# Nanobody mutations against an ABM domain-containing protein

Target, an ABM domain-containing protein from Sordariomycetes: MASNHGISLHVTVYIDPENVSKFLEYFKPVYDKVVAEPECTFFEVYQSPEDPGTLHWVENWNQTTDWLLNVQIPKDYYKEYFAATEPMFVKPREFKVYNRLGSQYYTAK

Starting nanobody (VHH), numbered sequentially along the chain: QLQLVESGGGLVQAGGSMRLSCAASRNIGFDLVGWHRQAPGKQRELVAKILDHLTGYADSVKGRFTISRDNTKNTVYLQMNSLKVEDTAVYYCAALDLAKKELYWGQGTQVTVSS

Predicted starting complex, target first:
Amino acid sequence: MASNHGISLHVTVYIDPENVSKFLEYFKPVYDKVVAEPECTFFEVYQSPEDPGTLHWVENWNQTTDWLLNVQIPKDYYKEYFAATEPMFVKPREFKVYNRLGSQYYTAK
Amino acid sequence: QLQLVESGGGLVQAGGSMRLSCAASRNIGFDLVGWHRQAPGKQRELVAKILDHLTGYADSVKGRFTISRDNTKNTVYLQMNSLKVEDTAVYYCAALDLAKKELYWGQGTQVTVSS
Repeated sequence: MASNHGISLHVTVYIDPENVSKFLEYFKPVYDKVVAEPECTFFEVYQSPEDPGTLHWVENWNQTTDWLLNVQIPKDYYKEYFAATEPMFVKPREFKVYNRLGSQYYTAK
Repeated sequence: QLQLVESGGGLVQAGGSMRLSCAASRNIGFDLVGWHRQAPGKQRELVAKILDHLTGYADSVKGRFTISRDNTKNTVYLQMNSLKVEDTAVYYCAALDLAKKELYWGQGTQVTVSS
């Protein structure tokens, strides 16, 4: 049905600006593992210009939300990242999931 | 160590509604939490799961069951509507601590749906 073209997971985290570099140090090894997964089709990280401690990223997957929760998220290589970064959040992180609409609405150069 | 205590089960007529609660001994806002069920003579099966605001459901319960949470009470809920006799089972709460990769189970609560 709605997930024929996969999903896009949008994540926002809120950390003290002084901890952004440390967060990214723990984030990068997991990022490298995630983008190496054949099911991950796009990944980019952004920072709010107004609030430097607000980071946002987009992960596109050619899989369902159920697969993400059952297969991807439980992978062992997230362990150090979750342990180190979860105490850094000054408020709860946010997840939003969207259905991808397919290649007619996707461009990367 | 994490303790999970389910409550809210009981007897309900088909077509009825029931809400289950899973109370945790610590903040589980960063855990992957799920409801599972085991009907007599069947294997335990996943019903619903939640991580932060992200939710997923088994096909057999989509549109009838809703998983939700209240972080101020360290509690996860399963709202079950339009109940069927086939929903009769012991319902278990499970939480996966993603940082430690440790899985914790509650003791279960019986849901019996009568026709």

All structures and effects described here come from computational predictions of the binding interface, not from measurements.

## Step 1. What does F30Y in the binder's CDR1 do?

Result: Predicted affinity rises, and F30Y enters the working design. Both rings rest against target Glu86, Phe89 and Arg93, while binder Leu32 loses contact with target Leu69. The hydroxyl may suit this partly charged patch, but the contacts do not explain the gain.

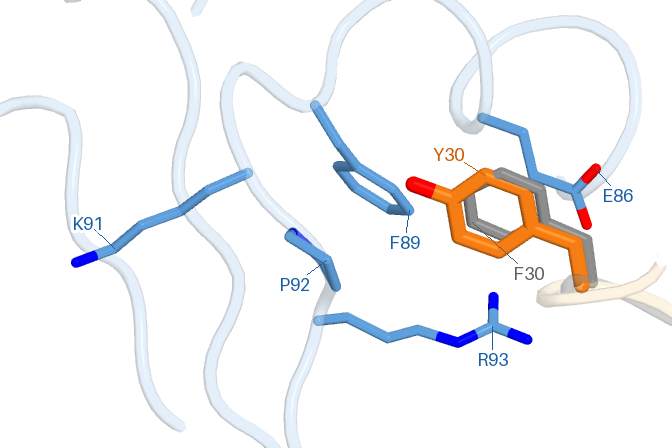
F30Y near target Glu86, Phe89 and Arg93, with the old side chain gray, the new one orange and target residues blue. In every panel, a dashed line is a polar contact in that particular model; the text goes by what most predictions agree on, which may be fewer bonds.

## Step 2. How do L51I and L54R in CDR2 fare?

Result: The pair is computed to be strongly unfavorable and is dropped. Binder Leu51 and Leu54 together cover target Leu9, Leu69, Ile73, Phe95 and Val97, and the variant cannot be placed reliably. Burying arginine's charge on this hydrophobic surface is probably costly, though isoleucine's shape may also matter.

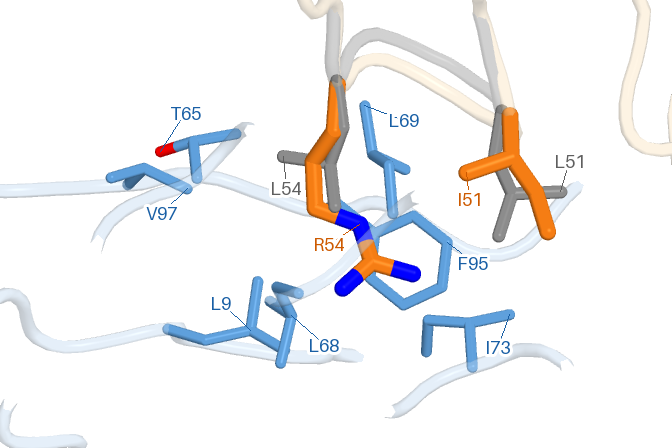
L51I and L54R laid onto the earlier design's pose, near target Leu69, Ile73, Phe95 and Val97.

## Step 3. What follows from L51F in CDR2 with A99Y in CDR3?

Result: Predicted affinity falls sharply, so neither is kept. Binder Phe51 still touches target Ile73 but trades Leu69 and Phe95 for Phe82. Binder Tyr99 adds target Lys79 to alanine's contacts with Phe82 and Ala83. Hydrogen bonds to target Asp66 and Pro74 disappear, suggesting that the added bulk shifts the binder.

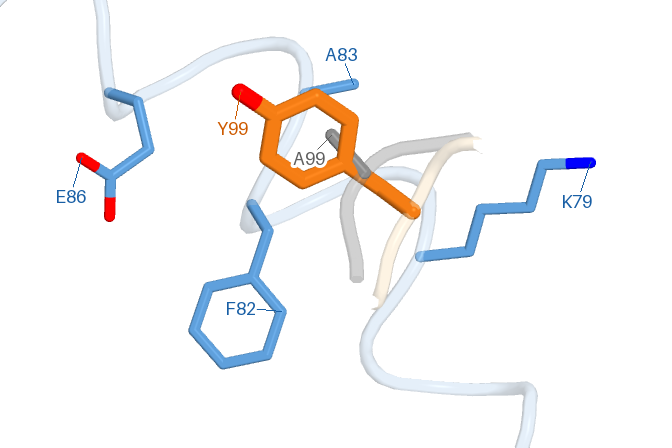
A99Y beside target Lys79, Phe82 and Ala83.

## Step 4. What happens with Y30F in CDR1 and K101R in CDR3?

Result: These mutations are expected to hurt and are set aside. Binder Phe30 keeps tyrosine's neighbors. Binder Arg101, like lysine, forms a salt bridge with target Asp76 and a hydrogen bond to the Pro74 backbone. Undoing step 1 may account for the decline, but the contacts show no clear cause.

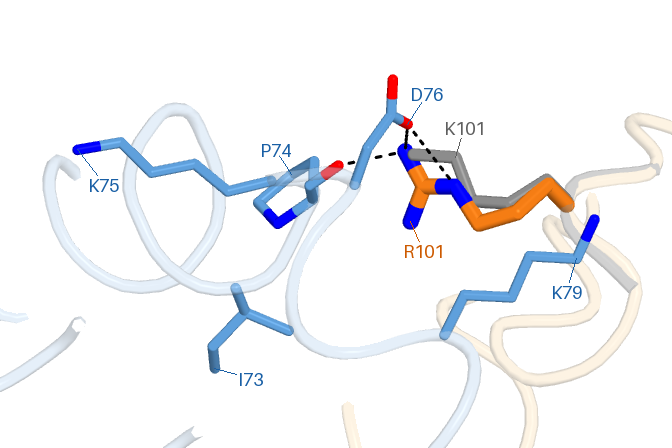
K101R beside target Pro74, Asp76 and Lys79.

## Step 5. What does L98F in CDR3 do?

Result: The predicted effect is strongly negative, and binder Leu98 stays. The leucine sits against target Ile73 and Phe82, whereas phenylalanine yields no dependable binding arrangement. Both are hydrophobic, so the likely problem is the ring's size or rigidity.

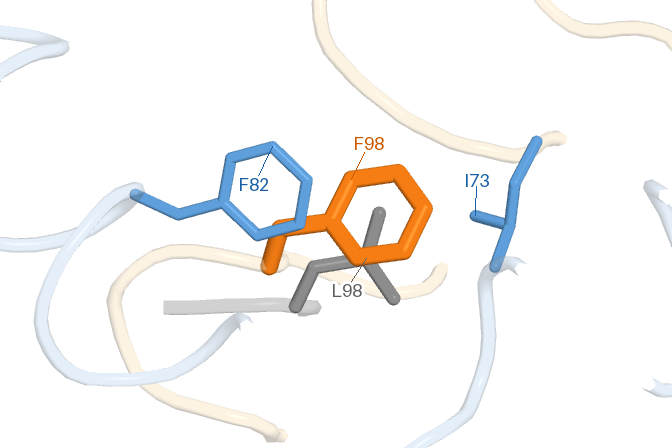
L98F next to target Ile73 and Phe82.

## Step 6. How do L51E and Y57R in CDR2 fare?

Result: Predicted affinity drops steeply, and both are discarded. Binder Leu51 touches target Leu69, Ile73 and Phe95, while binder Tyr57 hydrogen-bonds through its backbone to target Asp66. The variant's placement is uncertain. A carboxylate among hydrophobic side chains is a plausible cause, although Y57R may contribute.

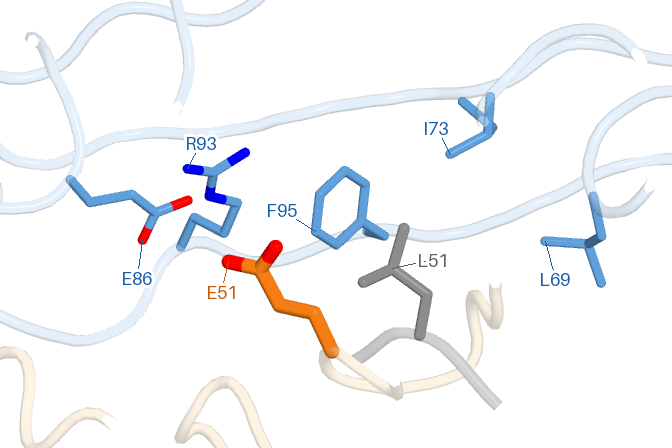
L51E among target Leu69, Ile73 and Phe95.

## Step 7. What does K101R do alone?

Result: Predicted affinity is essentially unchanged, so binder Lys101 remains. Arginine preserves the salt bridge to target Asp76, the hydrogen bond to Pro74 and the contact with Lys79. Either positive side chain seems to serve, which points to Y30F as the liability in step 4.

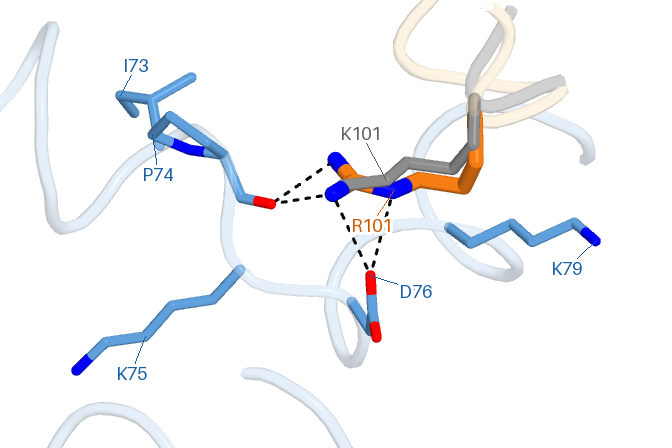
K101R with target Pro74, Asp76 and Lys79.

## Step 8. What follows from Y30H in CDR1 with K49Y in CDR2?

Result: The pair is expected to hurt badly and is not adopted. No reliable complex emerges. Histidine offers a smaller ring to target Glu86, Phe89 and Arg93, and tyrosine may not reproduce binder Lys49's hydrogen bond to target Asn70. Either could be responsible.

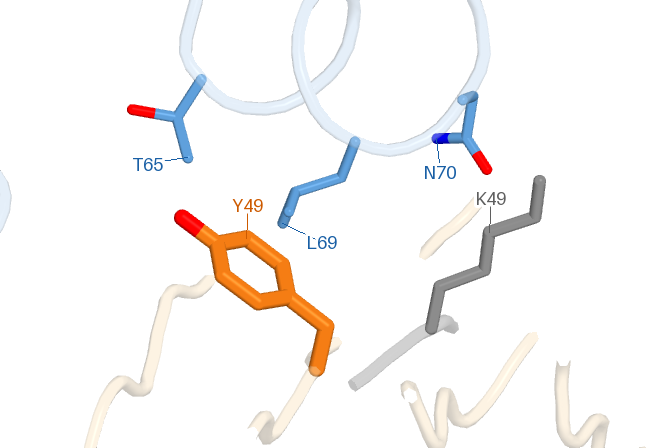
K49Y near target Leu69 and Asn70.

## Step 9. What happens when K49Y is paired with K101T?

Result: This combination is computed to be highly unfavorable, leaving the working design as it is. The variant has no trustworthy pose. Short, neutral threonine cannot replace binder Lys101's salt bridge to target Asp76, but K49Y, shared with step 8, is also suspect.

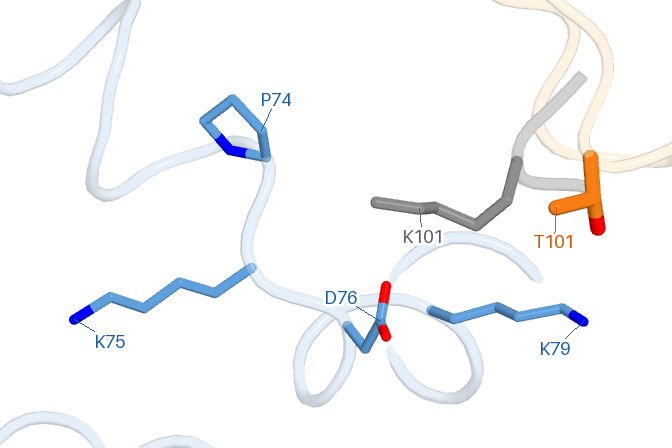
K101T laid onto the earlier design's pose, near target Pro74, Asp76 and Lys79.

## Step 10. How do Y57A in CDR2 and L98E in CDR3 fare?

Result: Predicted affinity falls a long way, and neither carries forward. The binder cannot be positioned with confidence. Glutamate probably suits target Ile73 and Phe82 poorly compared with leucine. Binder Tyr57 bonds to target Asp66 through its backbone, so the cost of removing its ring is unclear.

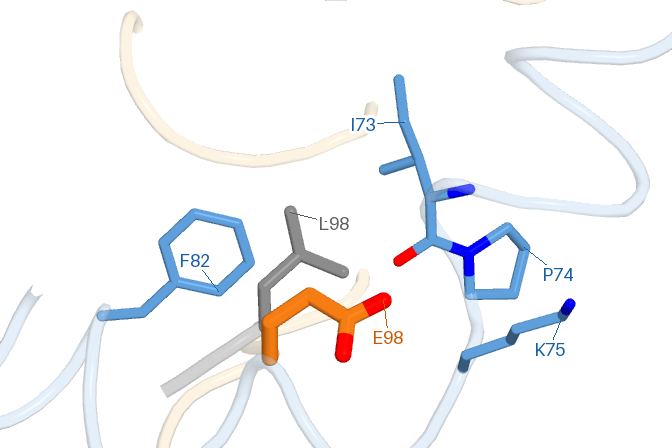
L98E near target Ile73 and Phe82.

## Step 11. What follows from H53V in CDR2 with A99R in CDR3?

Result: The pair is expected to help, and both join the working design. Binder His53 only grazes target Phe95, while valine lies along the strand at Phe95, Lys96 and Val97. Binder Arg99 retains alanine's contacts with target Phe82 and Ala83 and reaches along that helix to form a salt bridge with Glu86. The backbone of binder Gly29 also gains a hydrogen bond to target Arg93. This step cannot divide the credit.

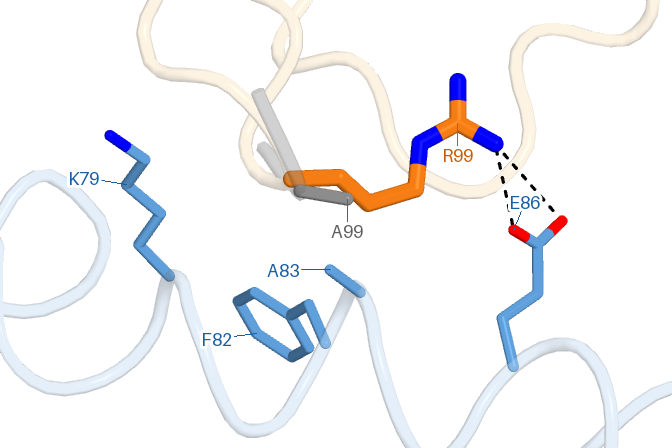
A99R beside target Phe82, Ala83 and Glu86.

## Step 12. What does the reversal R99A do?

Result: It is computed to be very unfavorable, so binder Arg99 stays. Alanine still touches target Phe82 and Ala83, but the Glu86 salt bridge is gone, as is binder Gly29's hydrogen bond. With binder Val53 held constant, this isolates arginine's value, which probably comes from its reach and charge.

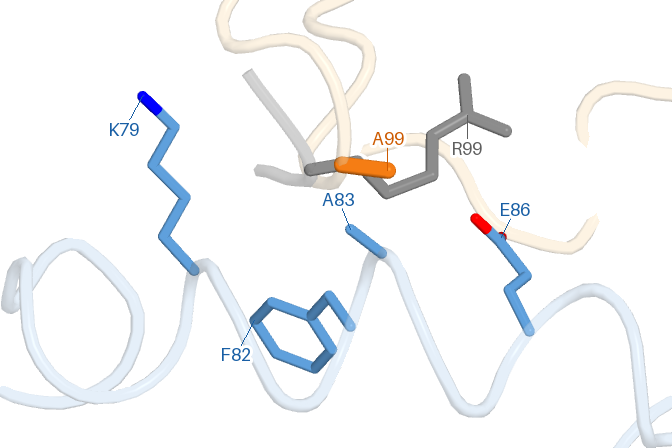
R99A with target Phe82, Ala83 and Glu86.

## Step 13. What happens with G56A in CDR2?

Result: The predicted effect is neutral, and glycine is retained. Alanine makes fuller contact with target Asp66 and Leu69, and binder Lys49 gains a hydrogen bond to that leucine's backbone. However, binder Tyr57 and Leu32 lose their links to the same target residues, so gains and losses may cancel.

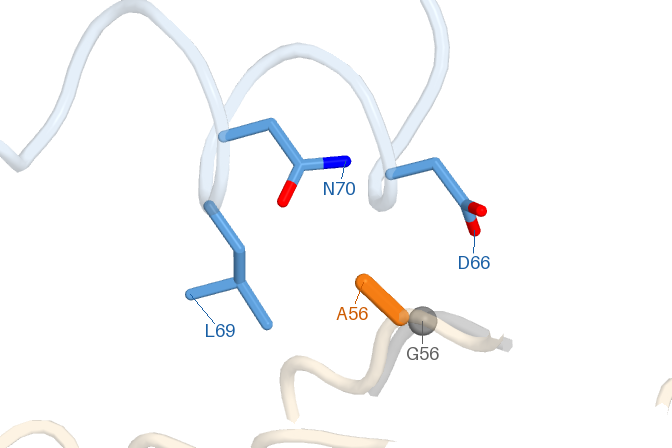
G56A near target Asp66 and Leu69.

## Step 14. What does Y30F do alone?

Result: Predicted affinity holds about level, and binder Tyr30 remains. Phenylalanine gives up the hydrogen bond that tyrosine now makes to target Arg93, but still touches Phe82, Glu86 and Arg93 and adds Phe89. Tyrosine's advantage in step 1 apparently depends on the surrounding sequence.

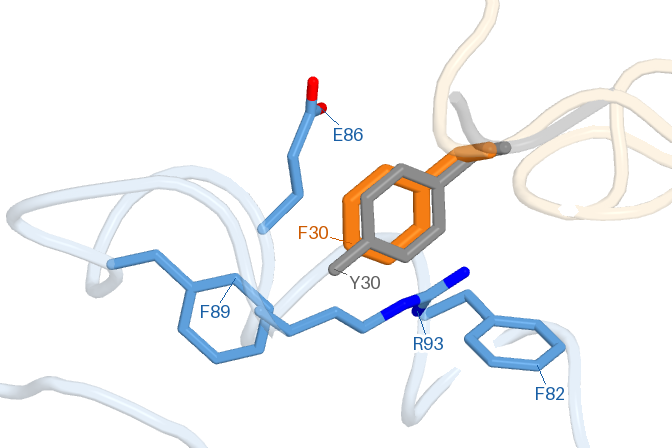
Y30F among target Phe82, Glu86, Phe89 and Arg93.

## Step 15. How do Y30H and R99A fare together?

Result: They are expected to hurt severely and are rejected. Binder His30 touches target Glu86 and Pro92 but loses Phe82 and Arg93, while binder Ala99 forfeits the salt bridge. R99A is already very costly alone, so histidine's share is unknown.

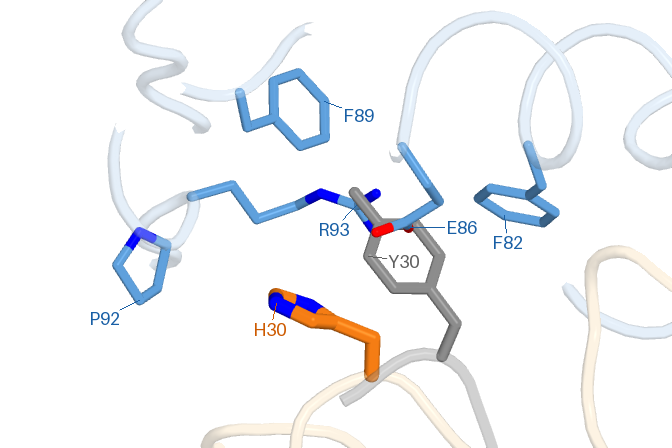
Y30H near target Glu86, Pro92 and Arg93.

## Step 16. What follows from L51I and T55L in CDR2?

Result: Predicted affinity falls substantially, and neither is kept. Binder Leu51 rests on target Ile73, which isoleucine hardly reaches. The backbone hydrogen bonds from binder positions 55 and 57 to target Thr65 and Asp66 also vanish. Altered branching at either mutated site may unsettle the loop.

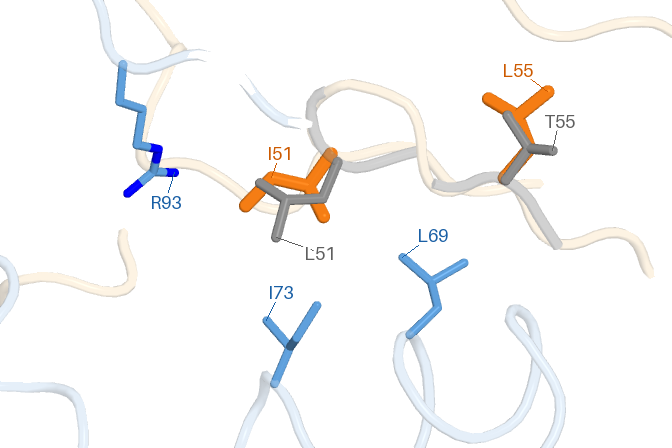
L51I and T55L with target Leu69, Ile73 and Arg93.

## Step 17. What happens with L32Y in CDR1 and R99Y in CDR3?

Result: A large negative effect is predicted, so the working design stands. No convincing pose is found. Tyrosine lacks the charge for binder Arg99's salt bridge to target Glu86, and a ring replacing binder Leu32 may crowd its neighbor, target Leu69.

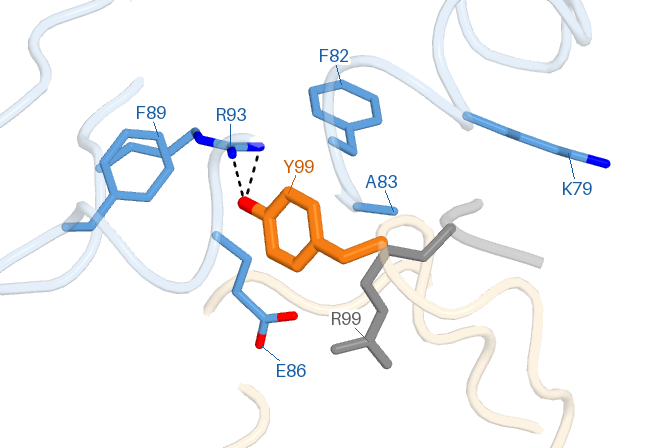
R99Y beside target Phe82, Ala83 and Glu86.

## Step 18. How do D52R and G56R in CDR2 fare?

Result: The pair is computed to be markedly unfavorable and is dropped. Binder Asp52 lies against target Phe95, and binder Gly56 just brushes target Asp66 and Leu69. The arginines may bring too much bulk or positive charge, but the variant's placement is too uncertain to tell.

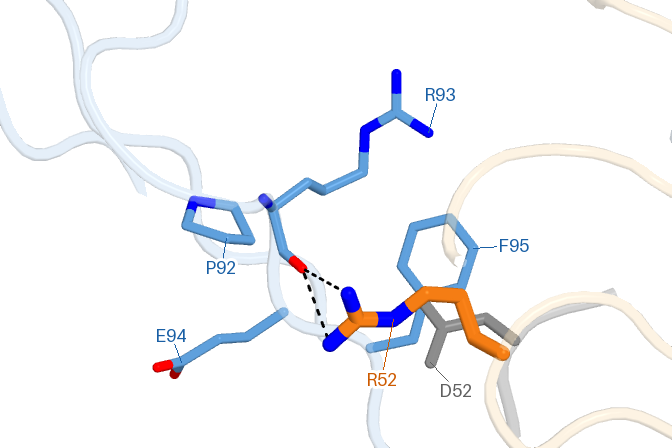
D52R near target Arg93 and Phe95.

## Step 19. What follows from G29I in CDR1 with V53S in CDR2?

Result: The predicted effect is positive, and both enter the working design. Binder Ile29 exchanges glycine's backbone hydrogen bond to target Arg93 for nonpolar contact with Pro92. Binder Ser53 trades valine's packing for a hydrogen bond to the backbone of target Phe95, a residue that binder Leu51 and Leu54 now touch again. These gains seem to outweigh losses such as binder Thr55's bond to target Thr65, though neither mutation is tested alone.

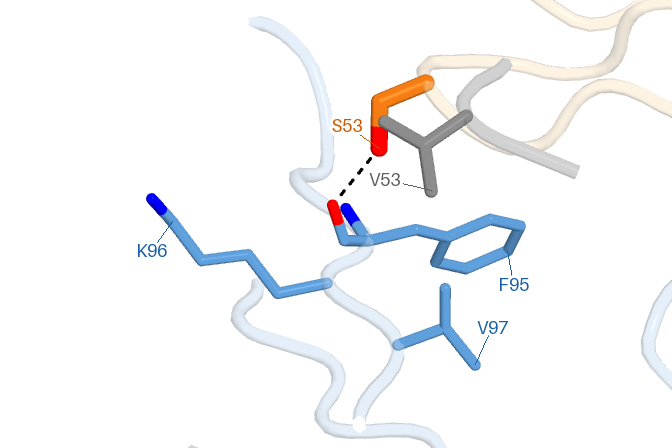
V53S beside target Phe95, Lys96 and Val97.

## The final design

The best design overall carries G29I, F30Y, H53S and A99R relative to the start. Its predicted affinity is far higher, and its interface is modelled with confidence.

Final sequence: QLQLVESGGGLVQAGGSMRLSCAASRNIIYDLVGWHRQAPGKQRELVAKILDSLTGYADSVKGRFTISRDNTKNTVYLQMNSLKVEDTAVYYCAALDLRKKELYWGQGTQVTVSS

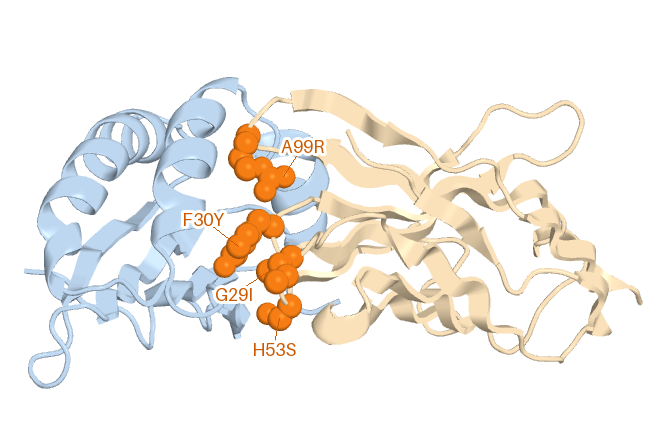
The final complex, with the target pale blue, the binder pale orange and side chains that differ from the start as orange spheres.

## What this target wants from a binder

The predictions favor leucines at binder positions 51, 54 and 98, covering a hydrophobic surface around target Leu69, Ile73, Phe82, Phe95 and Val97. Beside it, they favor long, positive CDR3 side chains: arginine at 99 for target Glu86, and lysine or arginine at 101 for target Asp76.

Binder position 30 suits tyrosine or, in some contexts, phenylalanine, and binder Ile29 and Ser53 are favored as a pair. Binder Lys49 and framework Lys62 supply polar links to target Asn70 and Asp66, respectively.

The clearest changes to avoid are phenylalanine at binder position 98 and alanine at 99. On the evidence of paired mutations only, the predictions also disfavor charges in place of the three leucines, reshaping Leu51, tyrosine at 49, histidine at 30 and added arginines in CDR2.